# Fitting a nanobody to an acidic patch on dynein light chain

How do you grip a surface crowded with negative charge? This site on a dynein light chain from Basidiomycota is a helical stretch rich in aspartate and glutamate, bordered by a few basic and hydrophobic residues. Carboxylates are comfortable in water, so a binder that covers them must offer something in return.

The target sequence: MSSEALNSPPATSALSSESSSNVRSLKPVIKNVDMSEDMQSETIEIAYDALEKFSVEKDMAGHVKRTMDQKFGPTWHAVVGQRYGSYVTHETKHFIYFYLGQMAFLLWRA

The starting nanobody: QVQLVESGGGSVQAGGSLRLSCAASGNIDSLRTMGWFRQAPGKEREGVAALFIRSELSYYADSVKGRFTVSLDNAKNTVYLQMNSLKPEDTALYYCAAGKKSTLNFLKSLDKVDYWGQGTQVTVSA

Modelled complex:
Amino acid sequence: MSSEALNSPPATSALSSESSSNVRSLKPVIKNVDMSEDMQSETIEIAYDALEKFSVEKDMAGHVKRTMDQKFGPTWHAVVGQRYGSYVTHETKHFIYFYLGQMAFLLWRA
Amino acid sequence: QVQLVESGGGSVQAGGSLRLSCAASGNIDSLRTMGWFRQAPGKEREGVAALFIRSELSYYADSVKGRFTVSLDNAKNTVYLQMNSLKPEDTALYYCAAGKKSTLNFLKSLDKVDYWGQGTQVTVSA
Repeated sequence: MSSEALNSPPATSALSSESSSNVRSLKPVIKNVDMSEDMQSETIEIAYDALEKFSVEKDMAGHVKRTMDQKFGPTWHAVVGQRYGSYVTHETKHFIYFYLGQMAFLLWRA
Repeated sequence: QVQLVESGGGSVQAGGSLRLSCAASGNIDSLRTMGWFRQAPGKEREGVAALFIRSELSYYADSVKGRFTVSLDNAKNTVYLQMNSLKPEDTALYYCAAGKKSTLNFLKSLDKVDYWGQGTQVTVSA
């Protein structure tokens, strides 16, 4: 199944005015999804952990991908960044594209 | 240490509504999940509803889906359980619960709960 991830962050983040805001004040904005609600909620929590633990997008993507493989089985792929276009083919019910603040998380299993 | 204080329990006729509150205090920055369990007389304590504190996304036991809503007021560190369309089967002692980990298993296993409240009674008359 193919899905397009829109490369458009939510409205201007209040975090630009207060860089010390903790990650828990960020709320998820789901842009596109084909995933059970339970899996969505747990996946988003993994992304919060990544933002808290790492400052580099590559490390966040690595953390998220490995954790998803462990919890839900391989093989997950992750892209983490602030602006990009995407087009992927994914296993049914195993795709999510969402923001935490200005950071976009694109995850799928294939 | 985390302290959880429930309020809002009481008696109501079937079909009625109640809202429970749970205020969290102490070392609450470590919390990731908050929710509600209940225990009817002669039954095991069971999970009812919970949310992940960071995302505020909620999840429910099948028996309460569509009738109960869990929500969070971050400013007051307070979790609510709005209970609508109450049934006599909902009669129980309701416990606020909190955990340090983000897991859907929070409602399915008591060992995932790190902190308990004292409980507040909800009684639903036929």

All structures and binding effects here are predictions, and experiments might disagree. Numbering runs sequentially along each chain, without an antibody scheme. Each variant is built from and compared with the reference, the best design so far.

## 1. Phe52 to Val, Arg54 to Ala and Leu57 to Phe

Do these three CDR2 changes make a stronger binder, a weaker one, or no difference? A far weaker one, by prediction, with no reliable bound position.

In the reference, Arg54 forms salt bridges with target Glu45, Asp49 and Glu52 and lies against target Arg24 and Tyr48. Alanine can do little of this, which is a likely cause, although binder Phe52 and Leu57, both resting on target Ser41, change too.

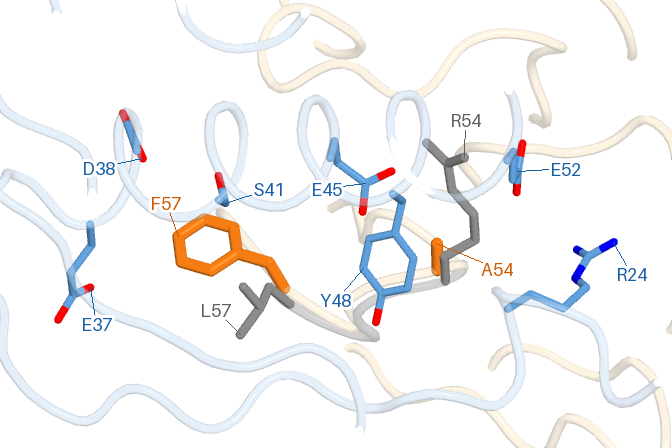
Arg54 to Ala and Leu57 to Phe on the reference pose, with old side chains gray, new ones orange, and target residues including Glu45, Tyr48 and Glu52 blue. Only one of the repeated predictions is pictured each time, with dashes for its possible hydrogen bonds; the text follows the consensus of the predictions, so the two can differ.

## 2. Phe52 to Tyr

True or false: Phe52 to Tyr strengthens binding? False; predicted binding gets far weaker.

The binder's phenylalanine sits against target Ser41 and Glu45. Tyrosine adds only a hydroxyl, yet the variant cannot be placed with confidence. The extra group may be hard to accommodate.

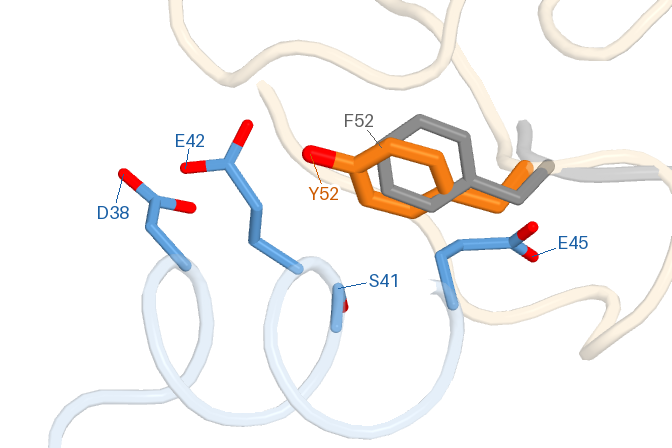
Phe52 to Tyr beside target Asp38, Ser41, Glu42 and Glu45.

## 3. Thr103 to Leu

Can the Thr103 to Leu variant out-bind the reference? No, it is predicted to fall far short.

Thr103, in CDR3, only grazes target Glu42, but with leucine no convincing complex emerges. So faint a contact does not explain so large a loss.

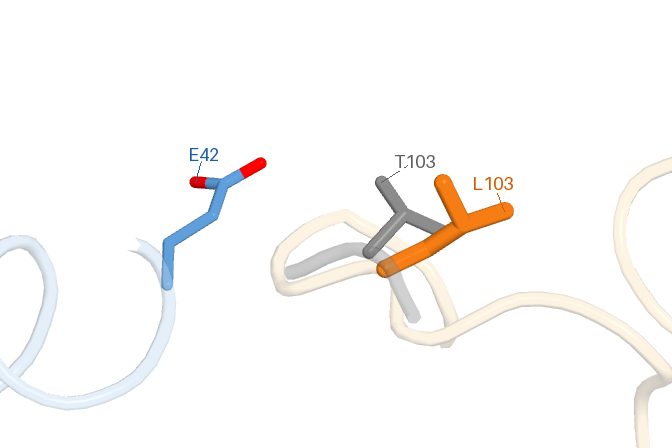
Thr103 to Leu, laid onto the reference pose near target Glu42.

## 4. Thr103 to Lys

Stronger, weaker or unchanged: where does Thr103 to Lys belong? Much weaker, as computed.

A positive charge near target Glu42 sounds attractive, but the binding arrangement becomes uncertain. Leucine and lysine are both longer than threonine, so the loop may need a compact residue here.

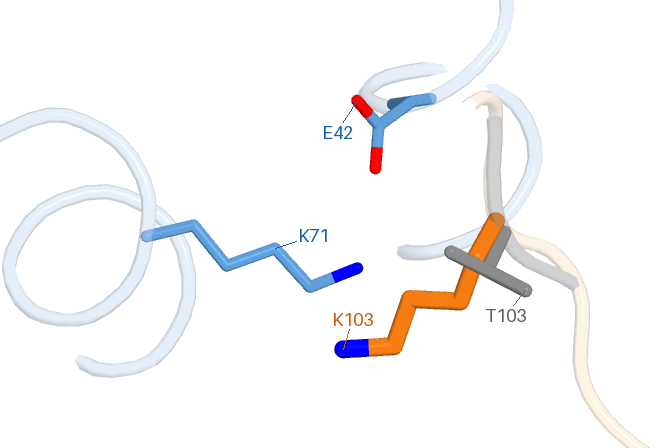
Thr103 to Lys with target Glu42 and Lys71.

## 5. Asp29 to Leu, Phe52 to Asp and Glu56 to Arg

Is it true that this trio tightens binding? No; modelled binding drops sharply.

No dependable pose remains. In the reference, binder Asp29 and Glu56 form salt bridges with target Arg24 and Lys27, respectively. The changes remove both acids and would put like charges beside target Lys27 and Glu45. Any of these could contribute.

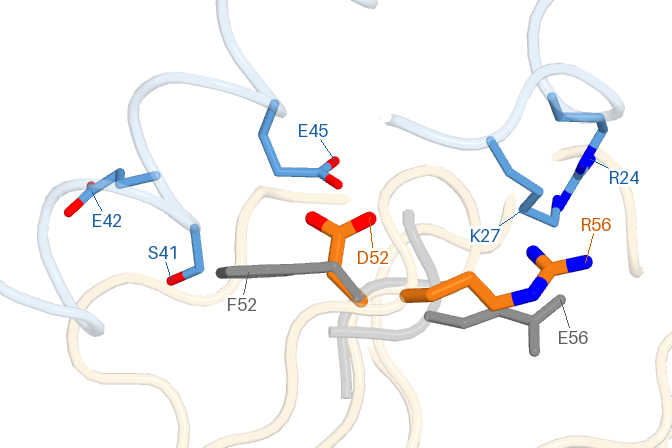
Glu56 to Arg and Phe52 to Asp on the reference pose, with target Arg24, Lys27 and Glu45.

## 6. Ser55 to Thr

Can Ser55 to Thr beat the reference? No, its predicted binding is far poorer.

Binder Ser55 nestles against target Pro28 and Tyr48 and hydrogen-bonds to target Glu45. Threonine keeps a hydroxyl, but the nanobody's placement becomes unclear, suggesting little room for an added methyl.

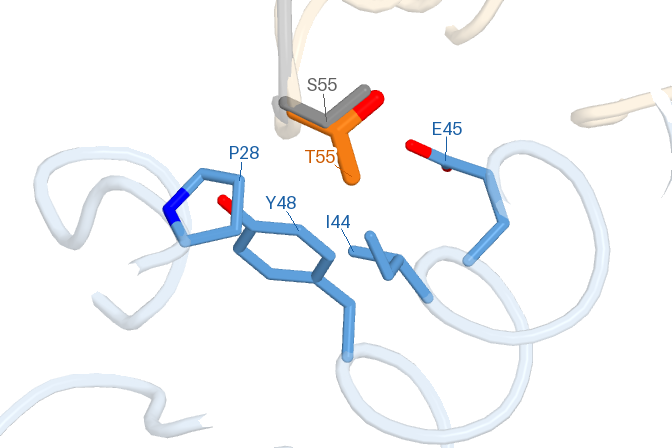
Ser55 to Thr on the reference pose, among target Pro28, Ile44, Glu45 and Tyr48.

## 7. Asp29 to Ser, Leu104 to Arg and Lys112 to Glu

Is this combination a stronger binder, a weaker one, or the same? A stronger one, in the prediction.

Like the leucine before it, binder Arg104 lies against target Asp38 and Glu42. It adds a salt bridge to Asp38, a hydrogen bond to target Ser41 and a backbone hydrogen bond with Glu42. A long side chain with a positive tip suits this acidic stretch.

Binder Ser29 gives up the aspartate's bonds to target Arg24, while binder Arg32 no longer sits close to that like charge. Binder position 112 has no lasting contact before or after. Arg104 offers a plausible explanation, but no change is tested alone. All three carry forward into the new reference.

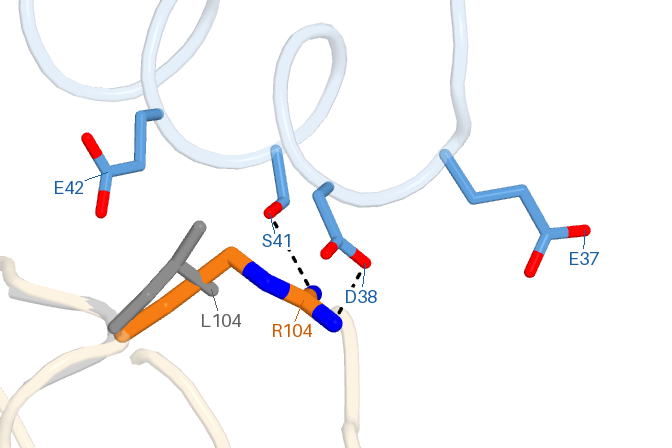
Leu104 to Arg with target Glu37, Asp38, Ser41 and Glu42.

## 8. Phe52 to Tyr on the new reference

True or false: Phe52 to Tyr improves binding in this setting? False; computed binding weakens.

The ring still meets target Ser41 and Glu45, but binder Arg104 loses its hydrogen bonds with target Ser41 and Glu42. The hydroxyl gains nothing and seems to disturb a neighbor.

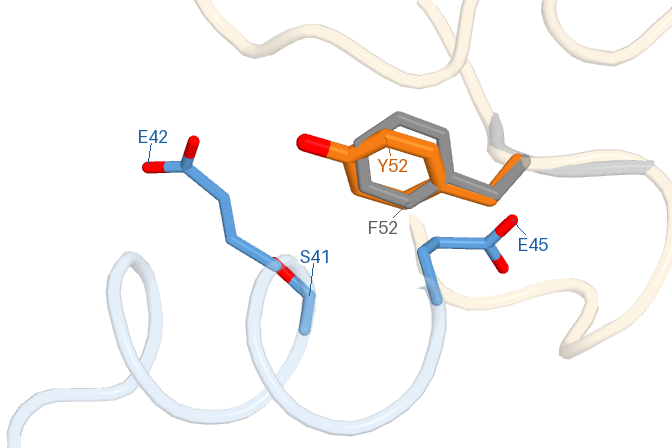
Phe52 to Tyr against target Ser41, Glu42 and Glu45.

## 9. Thr103 to Lys on the new reference

Can Thr103 to Lys out-bind the updated reference? No, it is expected to trail by a wide margin.

The lysine merely brushes target Glu42 and forms no salt bridge, while binder Arg54 loses its backbone hydrogen bond with target Lys27. Opposite charges need suitable geometry to pair, which this position apparently lacks.

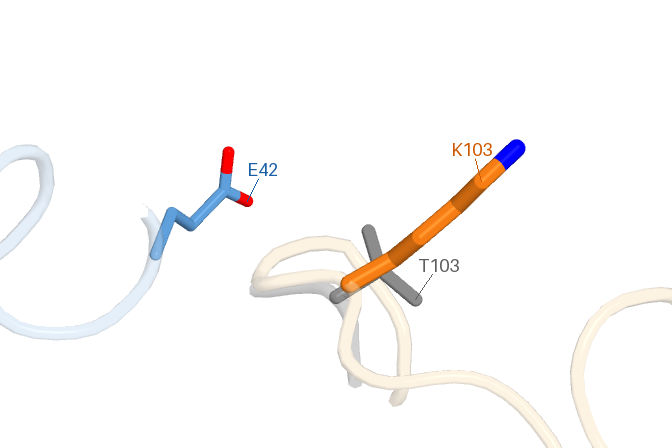
Thr103 to Lys near target Glu42.

## 10. Thr103 to Lys, Asn105 to Ser and Leu110 to Pro

Do these CDR3 changes raise affinity, lower it, or leave it alone? They lower predicted affinity greatly.

None of the new residues holds a contact with the target, and CDR2 loosens. Binder Phe52 loses its packing and Ser55 its hydrogen bond with target Glu45, and binder Arg54 loses its backbone bond with target Lys27. Altering one loop can apparently unseat another.

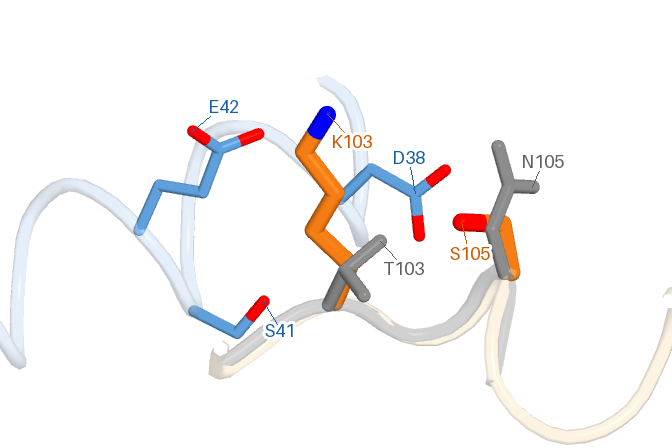
Thr103 to Lys and Asn105 to Ser near target Asp38, Ser41 and Glu42, with the reference laid onto the variant's pose.

## 11. Ser55 to Arg

True or false: Ser55 to Arg gives a tighter complex? False; the modelled binding is much weaker.

The variant finds no trustworthy pose. Since threonine also fares badly, the space by target Pro28 and Tyr48 probably demands a small residue, however acidic the surroundings.

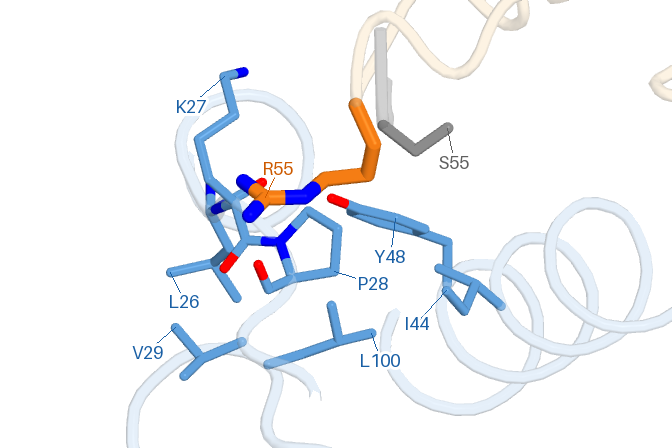
Ser55 to Arg on the reference pose, with target residues including Lys27, Pro28, Ile44 and Tyr48.

## 12. Thr33 to Val, Phe52 to Tyr and Thr103 to Lys

Can these changes together overtake the reference? No, the prediction puts them far behind.

The nanobody shifts. Its Tyr59 gains contact with target Asp38, but its Tyr52 slips off target Glu45, and its Val33 and Lys103 make no stable contact. Binder Arg32 loses a salt bridge to target Glu52, and binder Arg54 and Ser55 lose hydrogen bonds with target Tyr48 and Glu45, respectively. The new packing seems a poor trade.

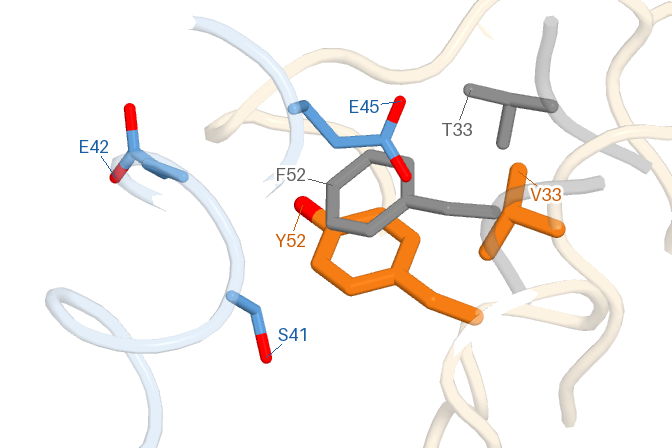
Phe52 to Tyr and Thr33 to Val with target Ser41, Glu42 and Glu45.

## 13. Asn105 to Ser

Stronger, weaker or unchanged with Asn105 to Ser? Predicted binding is about the same.

Binder Asn105 only skims target Glu42, and serine drops that contact at no evident cost. This suggests that the other changes drive the loss in variant 10. The reference keeps asparagine.

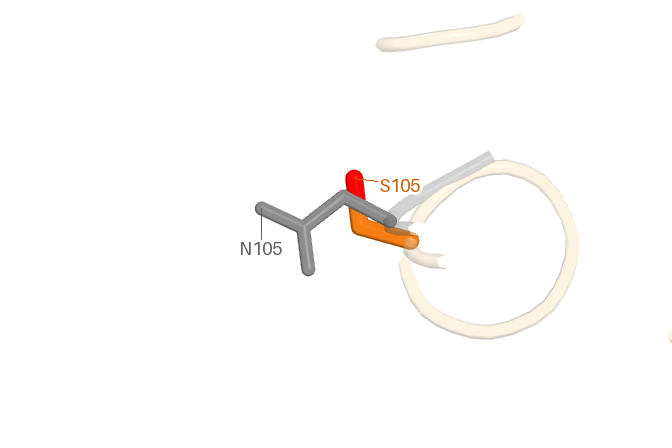
Asn105 to Ser, with no target residue near enough to draw.

## 14. Ile53 to Met

Is it true that Ile53 to Met strengthens binding? No; computed binding is essentially unchanged.

Either side chain makes only glancing contact with target Arg24, so there seems little to gain or lose. Isoleucine stays.

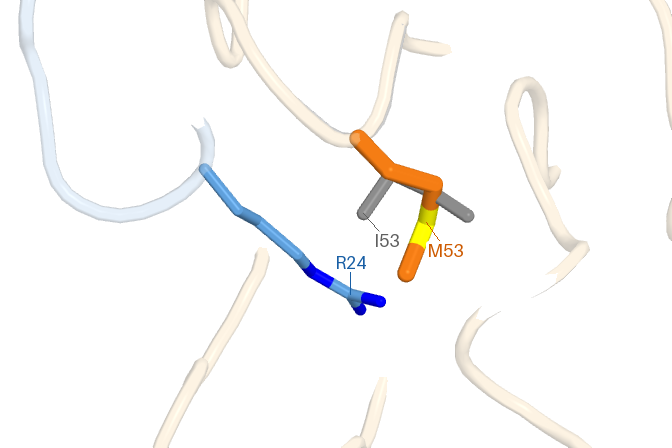
Ile53 to Met beside target Arg24.

## 15. Ser29 to Thr, Arg54 to Gln and Arg104 to Gly

Can this variant out-bind the reference? No, its predicted binding falls away steeply.

No credible bound arrangement is found. Glutamine can hydrogen-bond but cannot replace Arg54's salt bridges, and glycine has no side chain to offer target Asp38. Losing both arginines probably matters most, as binder Ser29 has no regular partner, but the effects are not separated.

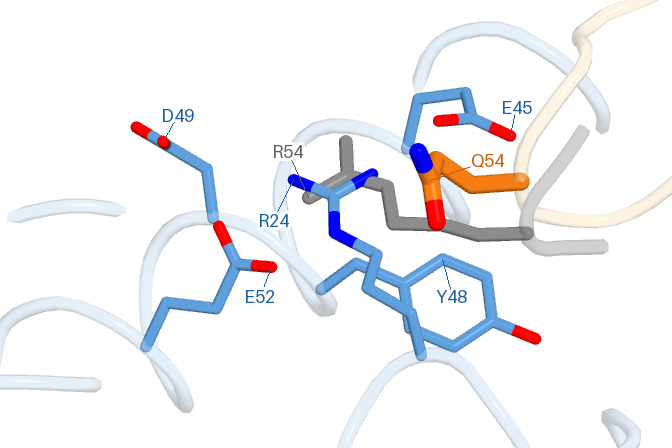
Arg54 to Gln among target Arg24, Glu45, Tyr48, Asp49 and Glu52.

## 16. Phe52 to Tyr, Lys101 to Arg and Thr103 to Lys

Does this set bind more strongly, more weakly, or equally? Far more weakly, as modelled.

The complex is too uncertain to read contacts from. The changes at binder positions 52 and 103 each hurt alone, so little can be concluded about replacing Lys101, which has no consistent target contact.

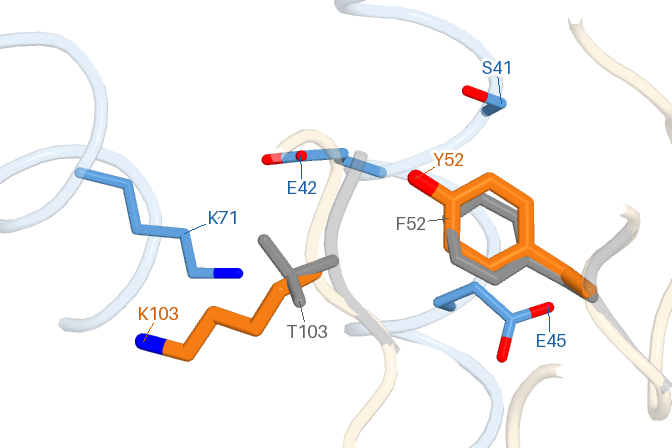
Phe52 to Tyr and Thr103 to Lys on the reference pose, with target Ser41, Glu42, Glu45 and Lys71.

## 17. Leu57 to Met

True or false: Leu57 to Met strengthens binding? True, predicted binding improves.

Binder Leu57 rests on target Ser41. Methionine keeps that contact and also reaches target Ile44. Its longer, flexible chain probably helps by covering a hydrophobic spot on this polar surface. The change is kept.

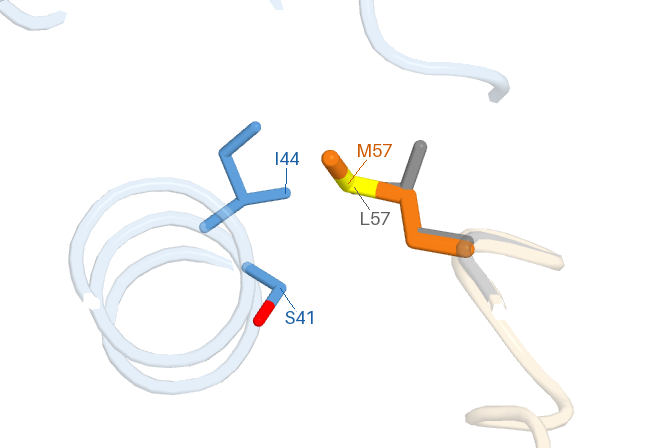
Leu57 to Met with target Ser41 and Ile44.

## What this target wants

The best design overall carries Asp29 to Ser, Leu57 to Met, Leu104 to Arg and Lys112 to Glu. It is predicted to bind better than the starting nanobody, with a confidently modelled interface.

Its sequence: QVQLVESGGGSVQAGGSLRLSCAASGNISSLRTMGWFRQAPGKEREGVAALFIRSEMSYYADSVKGRFTVSLDNAKNTVYLQMNSLKPEDTALYYCAAGKKSTRNFLKSLDEVDYWGQGTQVTVSA

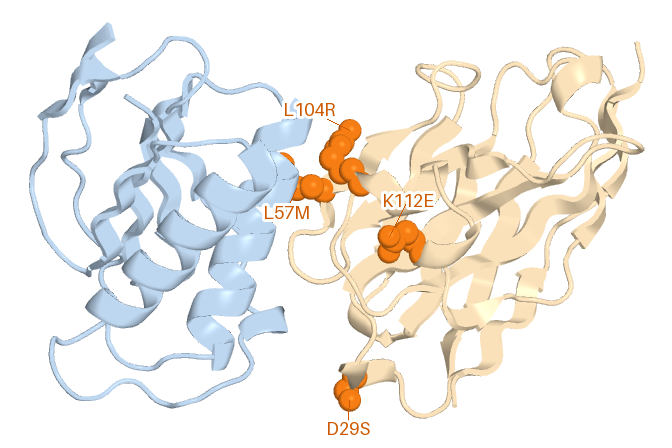
The final complex, with the target pale blue, the binder pale orange and the changed side chains as orange spheres.

The predictions favor arginines that can reach the target's acids. Binder Arg54 engages target Glu45, Asp49 and Glu52, and binder Arg104 engages target Asp38, Ser41 and Glu42, although neither position is changed in isolation. Further salt bridges join binder Arg32 to target Glu52 and binder Glu56 to target Lys27.

Around these charges, fit appears decisive. The favored binder has a plain phenyl ring at 52, small serines at 55 and 102 that hydrogen-bond to target Glu45, a flexible methionine at 57 that reaches target Ile44, and a compact threonine at 103. Methionine at 53 and serine at 105 are tolerated without benefit.

The predictions argue against tyrosine at 52, larger residues at 55 or 103, and combinations that strip out the interface arginines. Even on this acidic site, they favor added positive charge only where the side chain has room to fit and a partner within reach.